Scientist: A phenylalanine stands out from a beta sheet of our target, S-adenosylmethionine decarboxylase proenzyme from the Microgenomates group, and a helical minibinder of 71 residues lies across it.

The target is: MNNSNIELFGLHLMFDGYNCDPGKLDDREYVFNVIDGLREHIGMTELTKPVVVKALGNDHHDPGGLSGFVIIKESHISVHTFVKRKFVTADVYSCKQFDTNSVTNYLKKAFATEDADIFIQKRGLRYPKENLI

The starting binder is: GSSDDSDEEEALAQARAELDYDIAKMNEALAIVDNALANGDFFQHREMYLATRAVLEAIIADLKRQRELLN

Computed backbone of the complex, before any changes:
């Protein structure tokens, strides 16, 4: 977290995980539990239970994986797995603050990897603070 | 190979049903987001739910493509 006390319009953590455990990436119930557990871990209220569905690969030998999603009161959490590539993308997007280091550590543990790119984007830096909720 | 075309038809029917169920669940989620957008008082919530809606629409589009392959 930076040194600013600025309340944020929105916070978007993007996690790209490499060399993940393919058994976990291909397990529909496991991915469901990762998403629901992450939501609970950061204290967000879900509007629905997570939904995890199969995603088709493309003709370029990308065999696909799973797409998981939960709507939270403040936006969403999503996960997309690419099983044969041992790759996962996860997004935590919320107007409520959350601990980005805690989320990062959760996802590394969940997908059994230490090899990840983390991108954190703060939205609405110039939006008047008196209009924030 | 099956010795009975009925087994293949049954497997396709099951696959269609599973996709139809998943599409229905995602449309229910989309309806929840649309209700939140309709009732939101703050621009901040609207922008967050629009982003949420875009992700849902992308997933639904992929599911519909999968479903069309089974026609």
């Amino acid at each position: 977290m930076n040194n600013s006390n600025i309340e944020l319009f929105g916070l978007h953590l993007m996690f790209d995980g490499y060399n993940c455990d393919p058994g976990k990436l291909d397990d529909r119930e496991y991915v469901f539990n990762v998403i629901d557990g992450l939501r609970e871990h950061i204290g967000m209220t879900e509007l629905t239970k997570p939904v995890v569905v199969k995603a088709l690969g493309n003709d370029h030998h990308d065999p696909g994986g799973l797409s998981g999603f939960v709507i939270i009161k403040e936006s969403h959490i999503s996960v997309h797995t690419f099983v044969k590539r041992k790759f996962v993308t996860a997004d935590v997007y919320s107007c409520k603050q959350f601990d980005t280091n805690s989320v990062t550590n959760y996802l590394k543990k969940a997908f059994a990897t230490e090899d990840a790119d983390i991108f954190i984007q703060k939205r609405g830096l110039r939006y008047p603070k008196e209009n924030l909720i | 190979g099956s010795s009975d075309d009925s087994d293949e038809e049954e497997a396709l029917a099951q696959a269609r049903a599973e996709l139809d169920y998943d599409i229905a669940k995602m449309n229910e989620a989309l309806a929840i987001v649309d209700n939140a957008l309709a009732n939101g008082d703050f621009f901040q919530h609207r922008e967050m739910y629009l982003a949420t809606r875009a992700v849902l629409e992308a997933i639904i589009a992929d599911l519909k493509r999968q479903r069309e392959l089974l026609n």

Colleague: Every structure and outcome here is a computational prediction, with no experiment to confirm it. Each binder mutant is compared with the best design so far, the baseline.

Scientist: Take D22V/L56V. Binder D22 forms a salt bridge with target R28 and touches V53, while binder L56 rests on that phenylalanine, F69.

Colleague: Predicted binding is far weaker, with no reliable placement of the binder. Losing the charge pair, shortening the leucine, or both could be responsible.

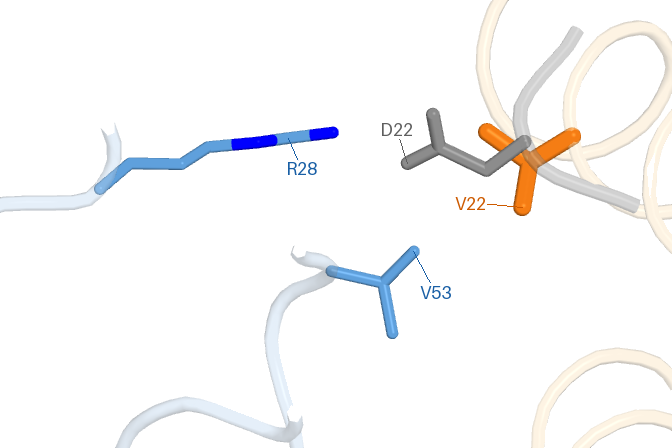
D22V overlaid on the earlier pose, with the old side chain gray, the new one orange, and target R28 and V53 blue. The close-ups each come from a single predicted structure, whose polar contacts are dashed; the text counts only contacts that most of the models share.

Scientist: What about Q44N/T52I? Loop residue Q44 hydrogen-bonds to the target backbone at L8, F9 and I133. T52 bonds to target S75 and H76 and touches F69 and I71.

Colleague: Predicted affinity decreases sharply, and the pose is uncertain. Asparagine may not reach its partners, and isoleucine replaces a hydroxyl with nonpolar bulk.

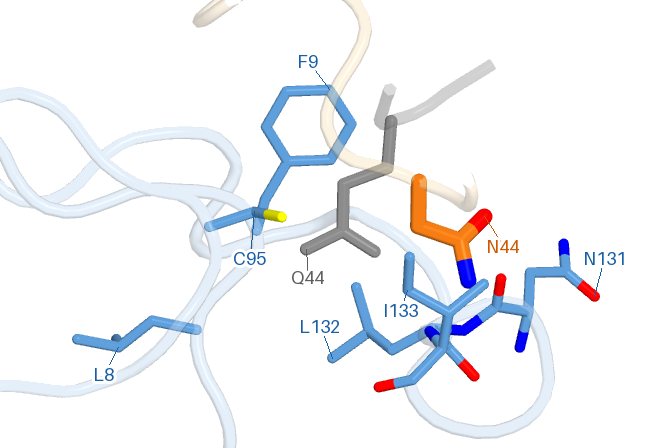
Q44N overlaid on the earlier pose, near target L8, F9 and I133.

Scientist: And I32R/F42L/L56N/L63I? On the target, I32 touches L47 and T48, F42 meets I133, binder L56 meets F69, and L63 meets V53.

Colleague: This is predicted to be very harmful. No dependable complex emerges, perhaps because arginine and asparagine put polar groups into greasy contacts.

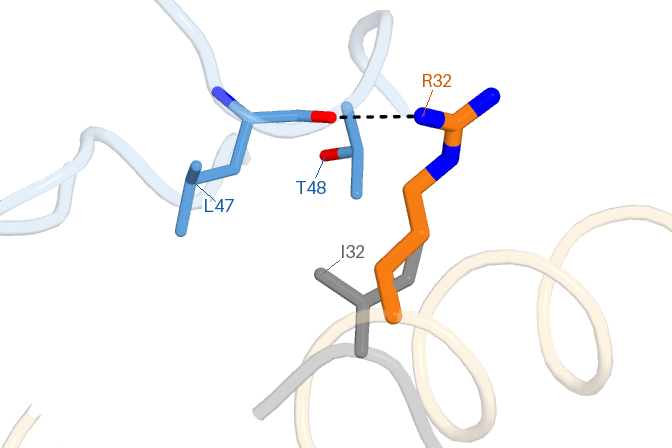
I32R beside target L47 and T48.

Scientist: What does T52S do alone, in the second helix against target F69, I71, S75 and H76?

Colleague: Predicted binding is improved, and this becomes the baseline. Serine keeps hydrogen bonds to target H76 and the S75 backbone but leaves F69 and I71. Dropping the methyl may relieve crowding while preserving the useful hydroxyl.

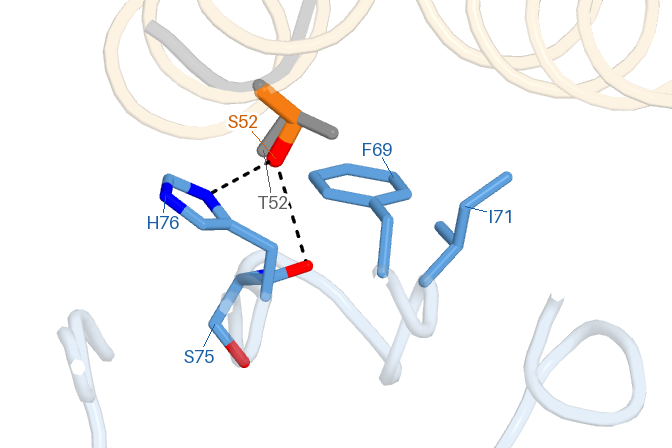
T52S among target F69, I71, S75 and H76.

Scientist: Consider E47A. The glutamate lies against target F9 and pairs with R123.

Colleague: It is predicted to be harmless, but brings no gain and is not kept. Alanine still touches target F9, so the salt bridge seems dispensable.

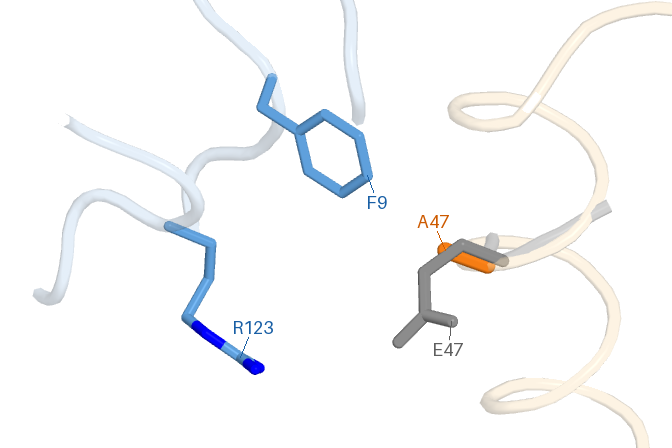
E47A with target F9 and R123.

Scientist: How about V33W, where the first helix meets target I71?

Colleague: That is expected to reduce affinity greatly. The binder has no trustworthy pose, and tryptophan is probably too large for the space valine fills.

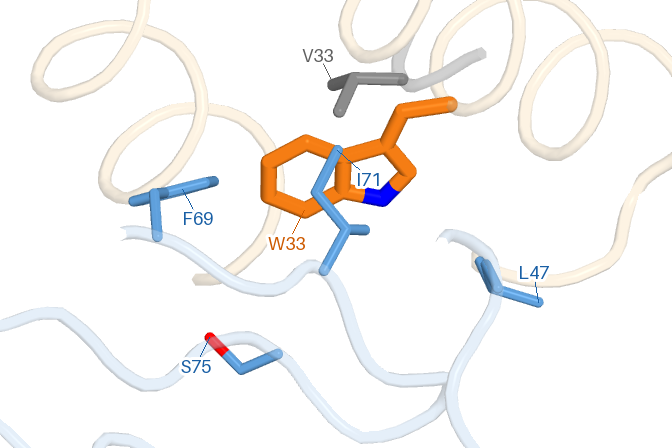
V33W near target L47, F69, I71 and S75.

Scientist: And I59V? The isoleucine sits against target S67 and H80.

Colleague: Predicted binding is weaker. Valine loses both contacts and only grazes target V53, suggesting that isoleucine's extra carbon is needed to reach the sheet.

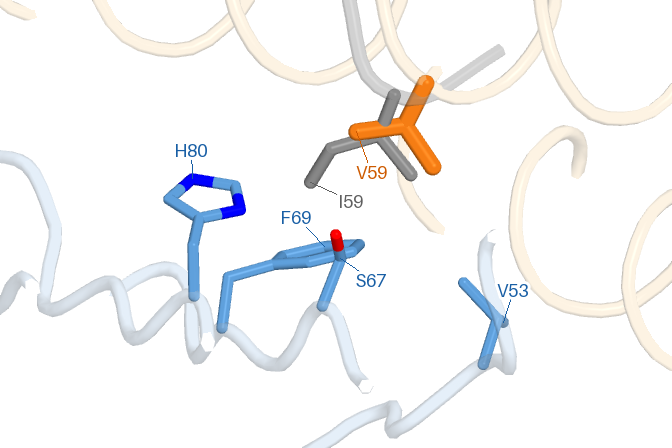
I59V with target V53, S67, F69 and H80.

Scientist: Take D7S/Q66R. D7 has no lasting target contact, while Q66 bonds to the backbone of target K54 and touches A55 and L56.

Colleague: Predicted affinity decreases. Arginine retains those interactions and serine stays clear of the target, so their contacts don't explain the drop.

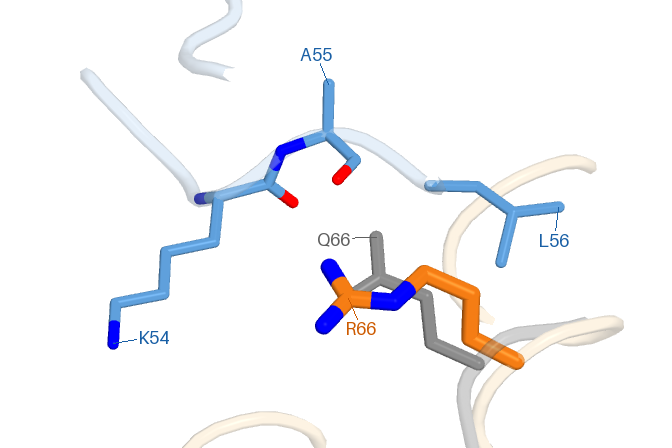
Q66R beside target K54, A55 and L56.

Scientist: What of Y49R/L63I? Y49 now touches target L47 and E74, bonding to the latter's backbone, and L63 touches target V53.

Colleague: The pair is predicted to be helpful and joins the baseline. R49 bonds to the target backbone at I72 and K73, I63 still meets V53, and binder F43 gains contact with target K73 and E74. Arginine's hydrogen-bond donors may suit that loop's carbonyls, though neither mutation is isolated.

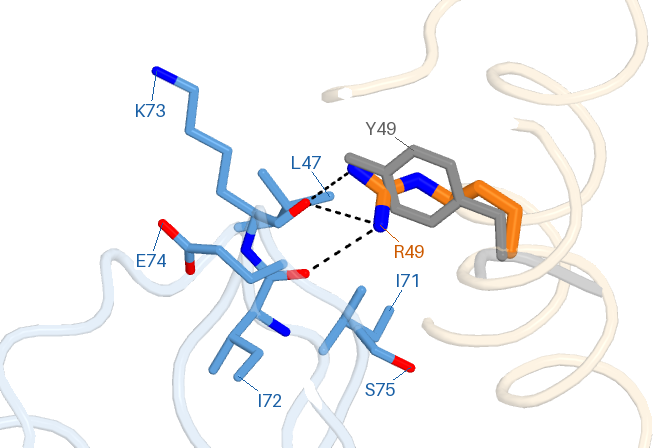
Y49R near target L47, I72, K73 and E74.

Scientist: And A29P/Q66R? A29 just brushes target I71. Q66 lies along target A55 and L56, bonding to the backbone at L56 and G57.

Colleague: Predicted binding is essentially unchanged, so the baseline stays. Proline meets target V51 and binder K25 gains a bond to the target's V52 backbone, but arginine loses glutamine's hydrogen bonds. Gains and losses may cancel.

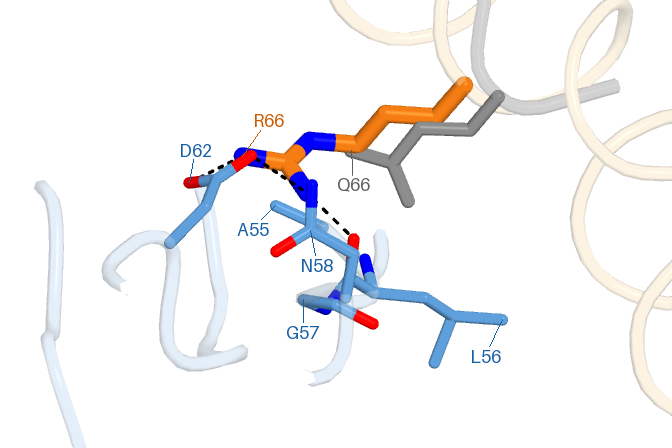
Q66R with target A55, L56, G57 and D62.

Scientist: Suppose the mutant is R49Y/Q66R, changing the residues that bond to the target backbone at I72 and K73, and at L56 and G57.

Colleague: Predicted binding is greatly reduced. Of those bonds, only the one to target K73 survives, and R66 merely touches target L56. Loosening two backbone attachments together is a plausible cause.

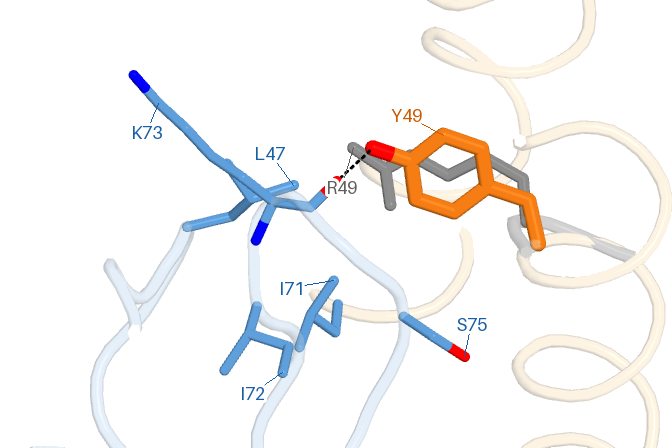
R49Y near target L47, I72 and K73.

Scientist: What about A29P/E47A/I63L/Q66R? On the target, A29 grazes I71, E47 contacts F9, Y93 and R123, I63 touches V53, and Q66 holds the stretch from A55 to G57.

Colleague: Predicted affinity increases, and all four enter the baseline. P29 meets target V51, A47 keeps F9, and L63 spans V53 and A55. R66 bonds to the target's L56 backbone and forms a salt bridge with its D62. Since A29P/Q66R alone changes little, the combination seems to matter; perhaps leucine helps position the arginine.

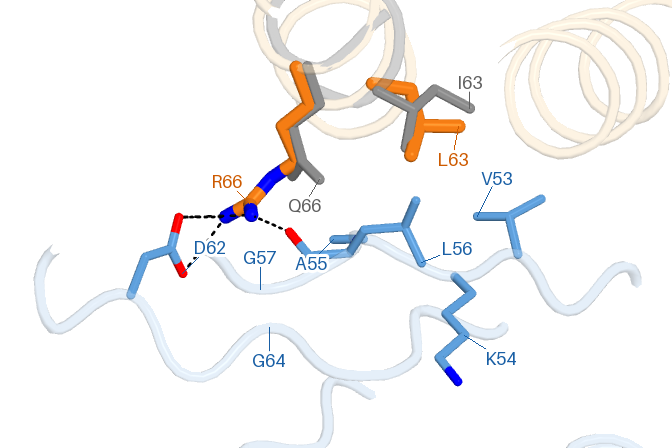
Q66R and I63L with target V53, A55, L56 and D62.

Scientist: Then P29N, replacing the proline against target V51?

Colleague: Predicted binding is much weaker. Asparagine bonds to target T48 and touches I71 but leaves V51, while binder D22 and K25 lose their bonds to the target backbone. A compact nonpolar residue may seat this helix better.

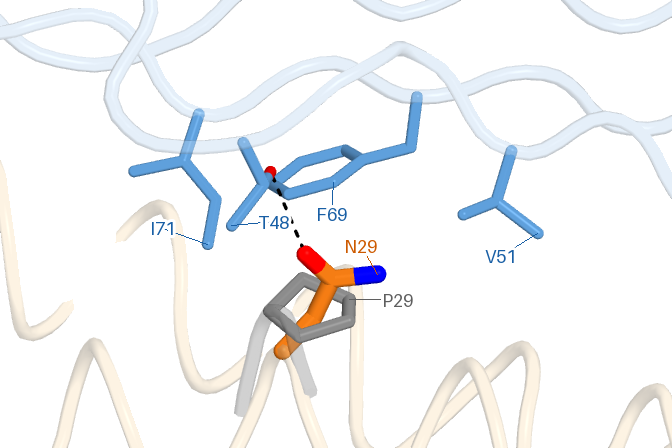
P29N among target T48, V51, F69 and I71.

Scientist: Consider D22M/K25V/P29F/R66E. D22 pairs with target R28, K25 bonds to the V52 backbone, P29 touches V51, and R66 pairs with target D62.

Colleague: Together they are expected to reduce affinity severely, and no convincing pose remains. Both salt bridges become impossible, glutamate may repel target D62, and phenylalanine may crowd the sheet, but these effects can't be separated.

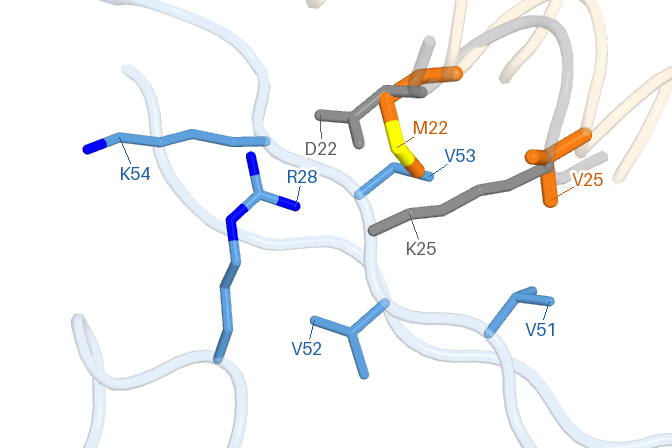
D22M and K25V overlaid on the earlier pose, near target R28, V52, V53 and K54.

Scientist: And D22G/Q44L/M48Q/A51G? On the target, D22 engages R28, V53 and K54, Q44 holds L132 and I133, M48 nestles against F9, Y93 and C95, and A51 touches Y93.

Colleague: That is predicted to be harmful. L44 touches target F9, C95 and L132, and Q48 bonds to the F9 backbone, but the glycines hardly reach the target. Lost packing against target Y93 and more flexible helices could both contribute.

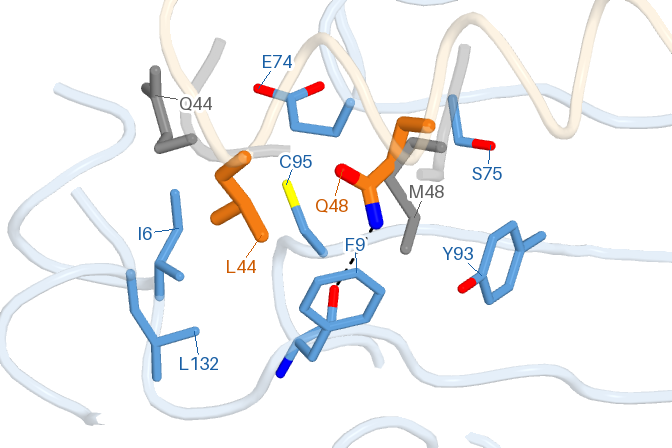
M48Q and Q44L near target F9, Y93, C95 and L132.

Scientist: How does L63F/R66L fare? L63 covers target V53 and A55, and R66 makes its polar contacts with target L56 and D62.

Colleague: Predicted affinity decreases steeply. Phenylalanine adds contact with target K54, while L66 keeps only A55. The missing salt bridge and hydrogen bond may be the cost, or the ring may fit poorly.

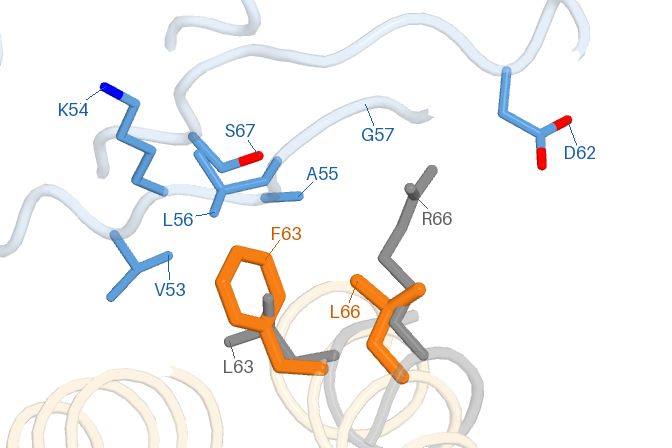
L63F and R66L with target V53, K54, A55 and D62.

Scientist: What about M26I/P29I? Both old residues touch target V51, and M26 also reaches V53.

Colleague: Predicted binding is reduced. I26 loses target V53, and although I29 touches V51 and I71, binder D22 and K25 again lose their bonds to the target backbone. The branched side chains may shift the helix.

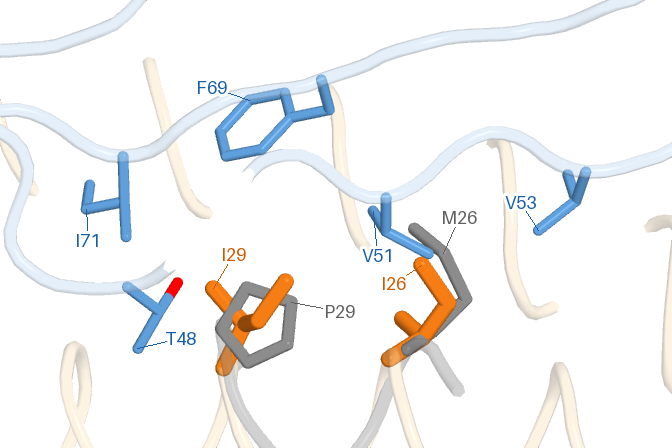
P29I and M26I near target V51, V53 and I71.

Scientist: And E9D, at a first-helix position with no persistent target contact?

Colleague: Predicted binding is unchanged, and the mutation is not kept. Aspartate also stays away from the target and preserves the charge, which probably explains it.

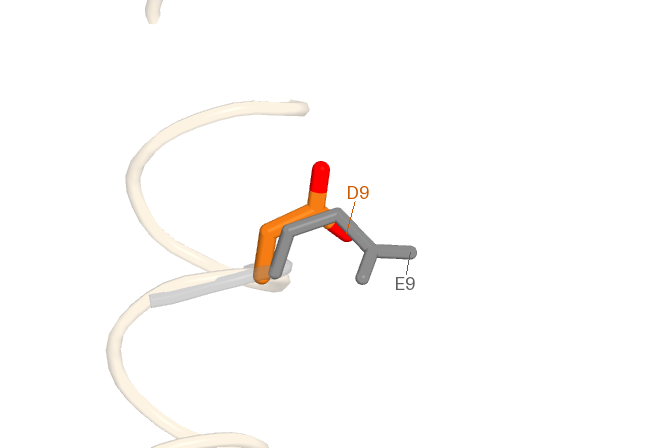
E9D, with no target residue close enough to draw.

Scientist: Which design is best overall?

Colleague: The one carrying A29P/E47A/Y49R/T52S/Q66R, with position 63 back to leucine. Its predicted binding is far stronger than the starting binder's, and its interface is modelled with confidence.

Its sequence is: GSSDDSDEEEALAQARAELDYDIAKMNEPLAIVDNALANGDFFQHRAMRLASRAVLEAIIADLKRRRELLN

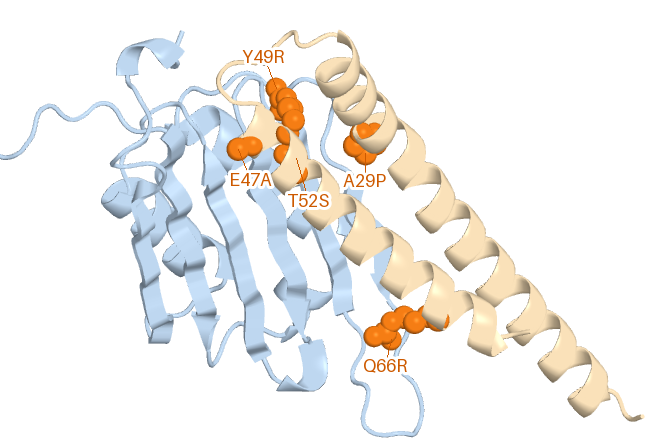
The final complex, with the target pale blue, the binder pale orange, and side chains that differ from the start as orange spheres.

Scientist: So what does this target want from a binder?

Colleague: The predictions favor closely fitted nonpolar side chains across its sheet. Binder M26 and P29 cover target V51, I32 and V33 meet I71, and V55 and L56 rest on F69. Binder I59 reaches target S67 and H80, L63 covers V53 and A55, and M48 sits among F9, Y93 and C95.

They also favor a small hydroxyl at binder position 52 for target H76, and arginine at 49 for the backbone of target I72 and K73. Complementary charges lie at the edges: binder D22 faces target R28, and binder R66 faces target D62, though that pairing appears only alongside other mutations. Binder positions 9 and 47 tolerate the substitutions tried.

Single mutations argue against tryptophan at 33, asparagine at 29 and shortening 59. Combined mutants suggest, less directly, avoiding polar residues on the greasy patches and keeping the side chains that form the edge salt bridges and bonds to the target backbone.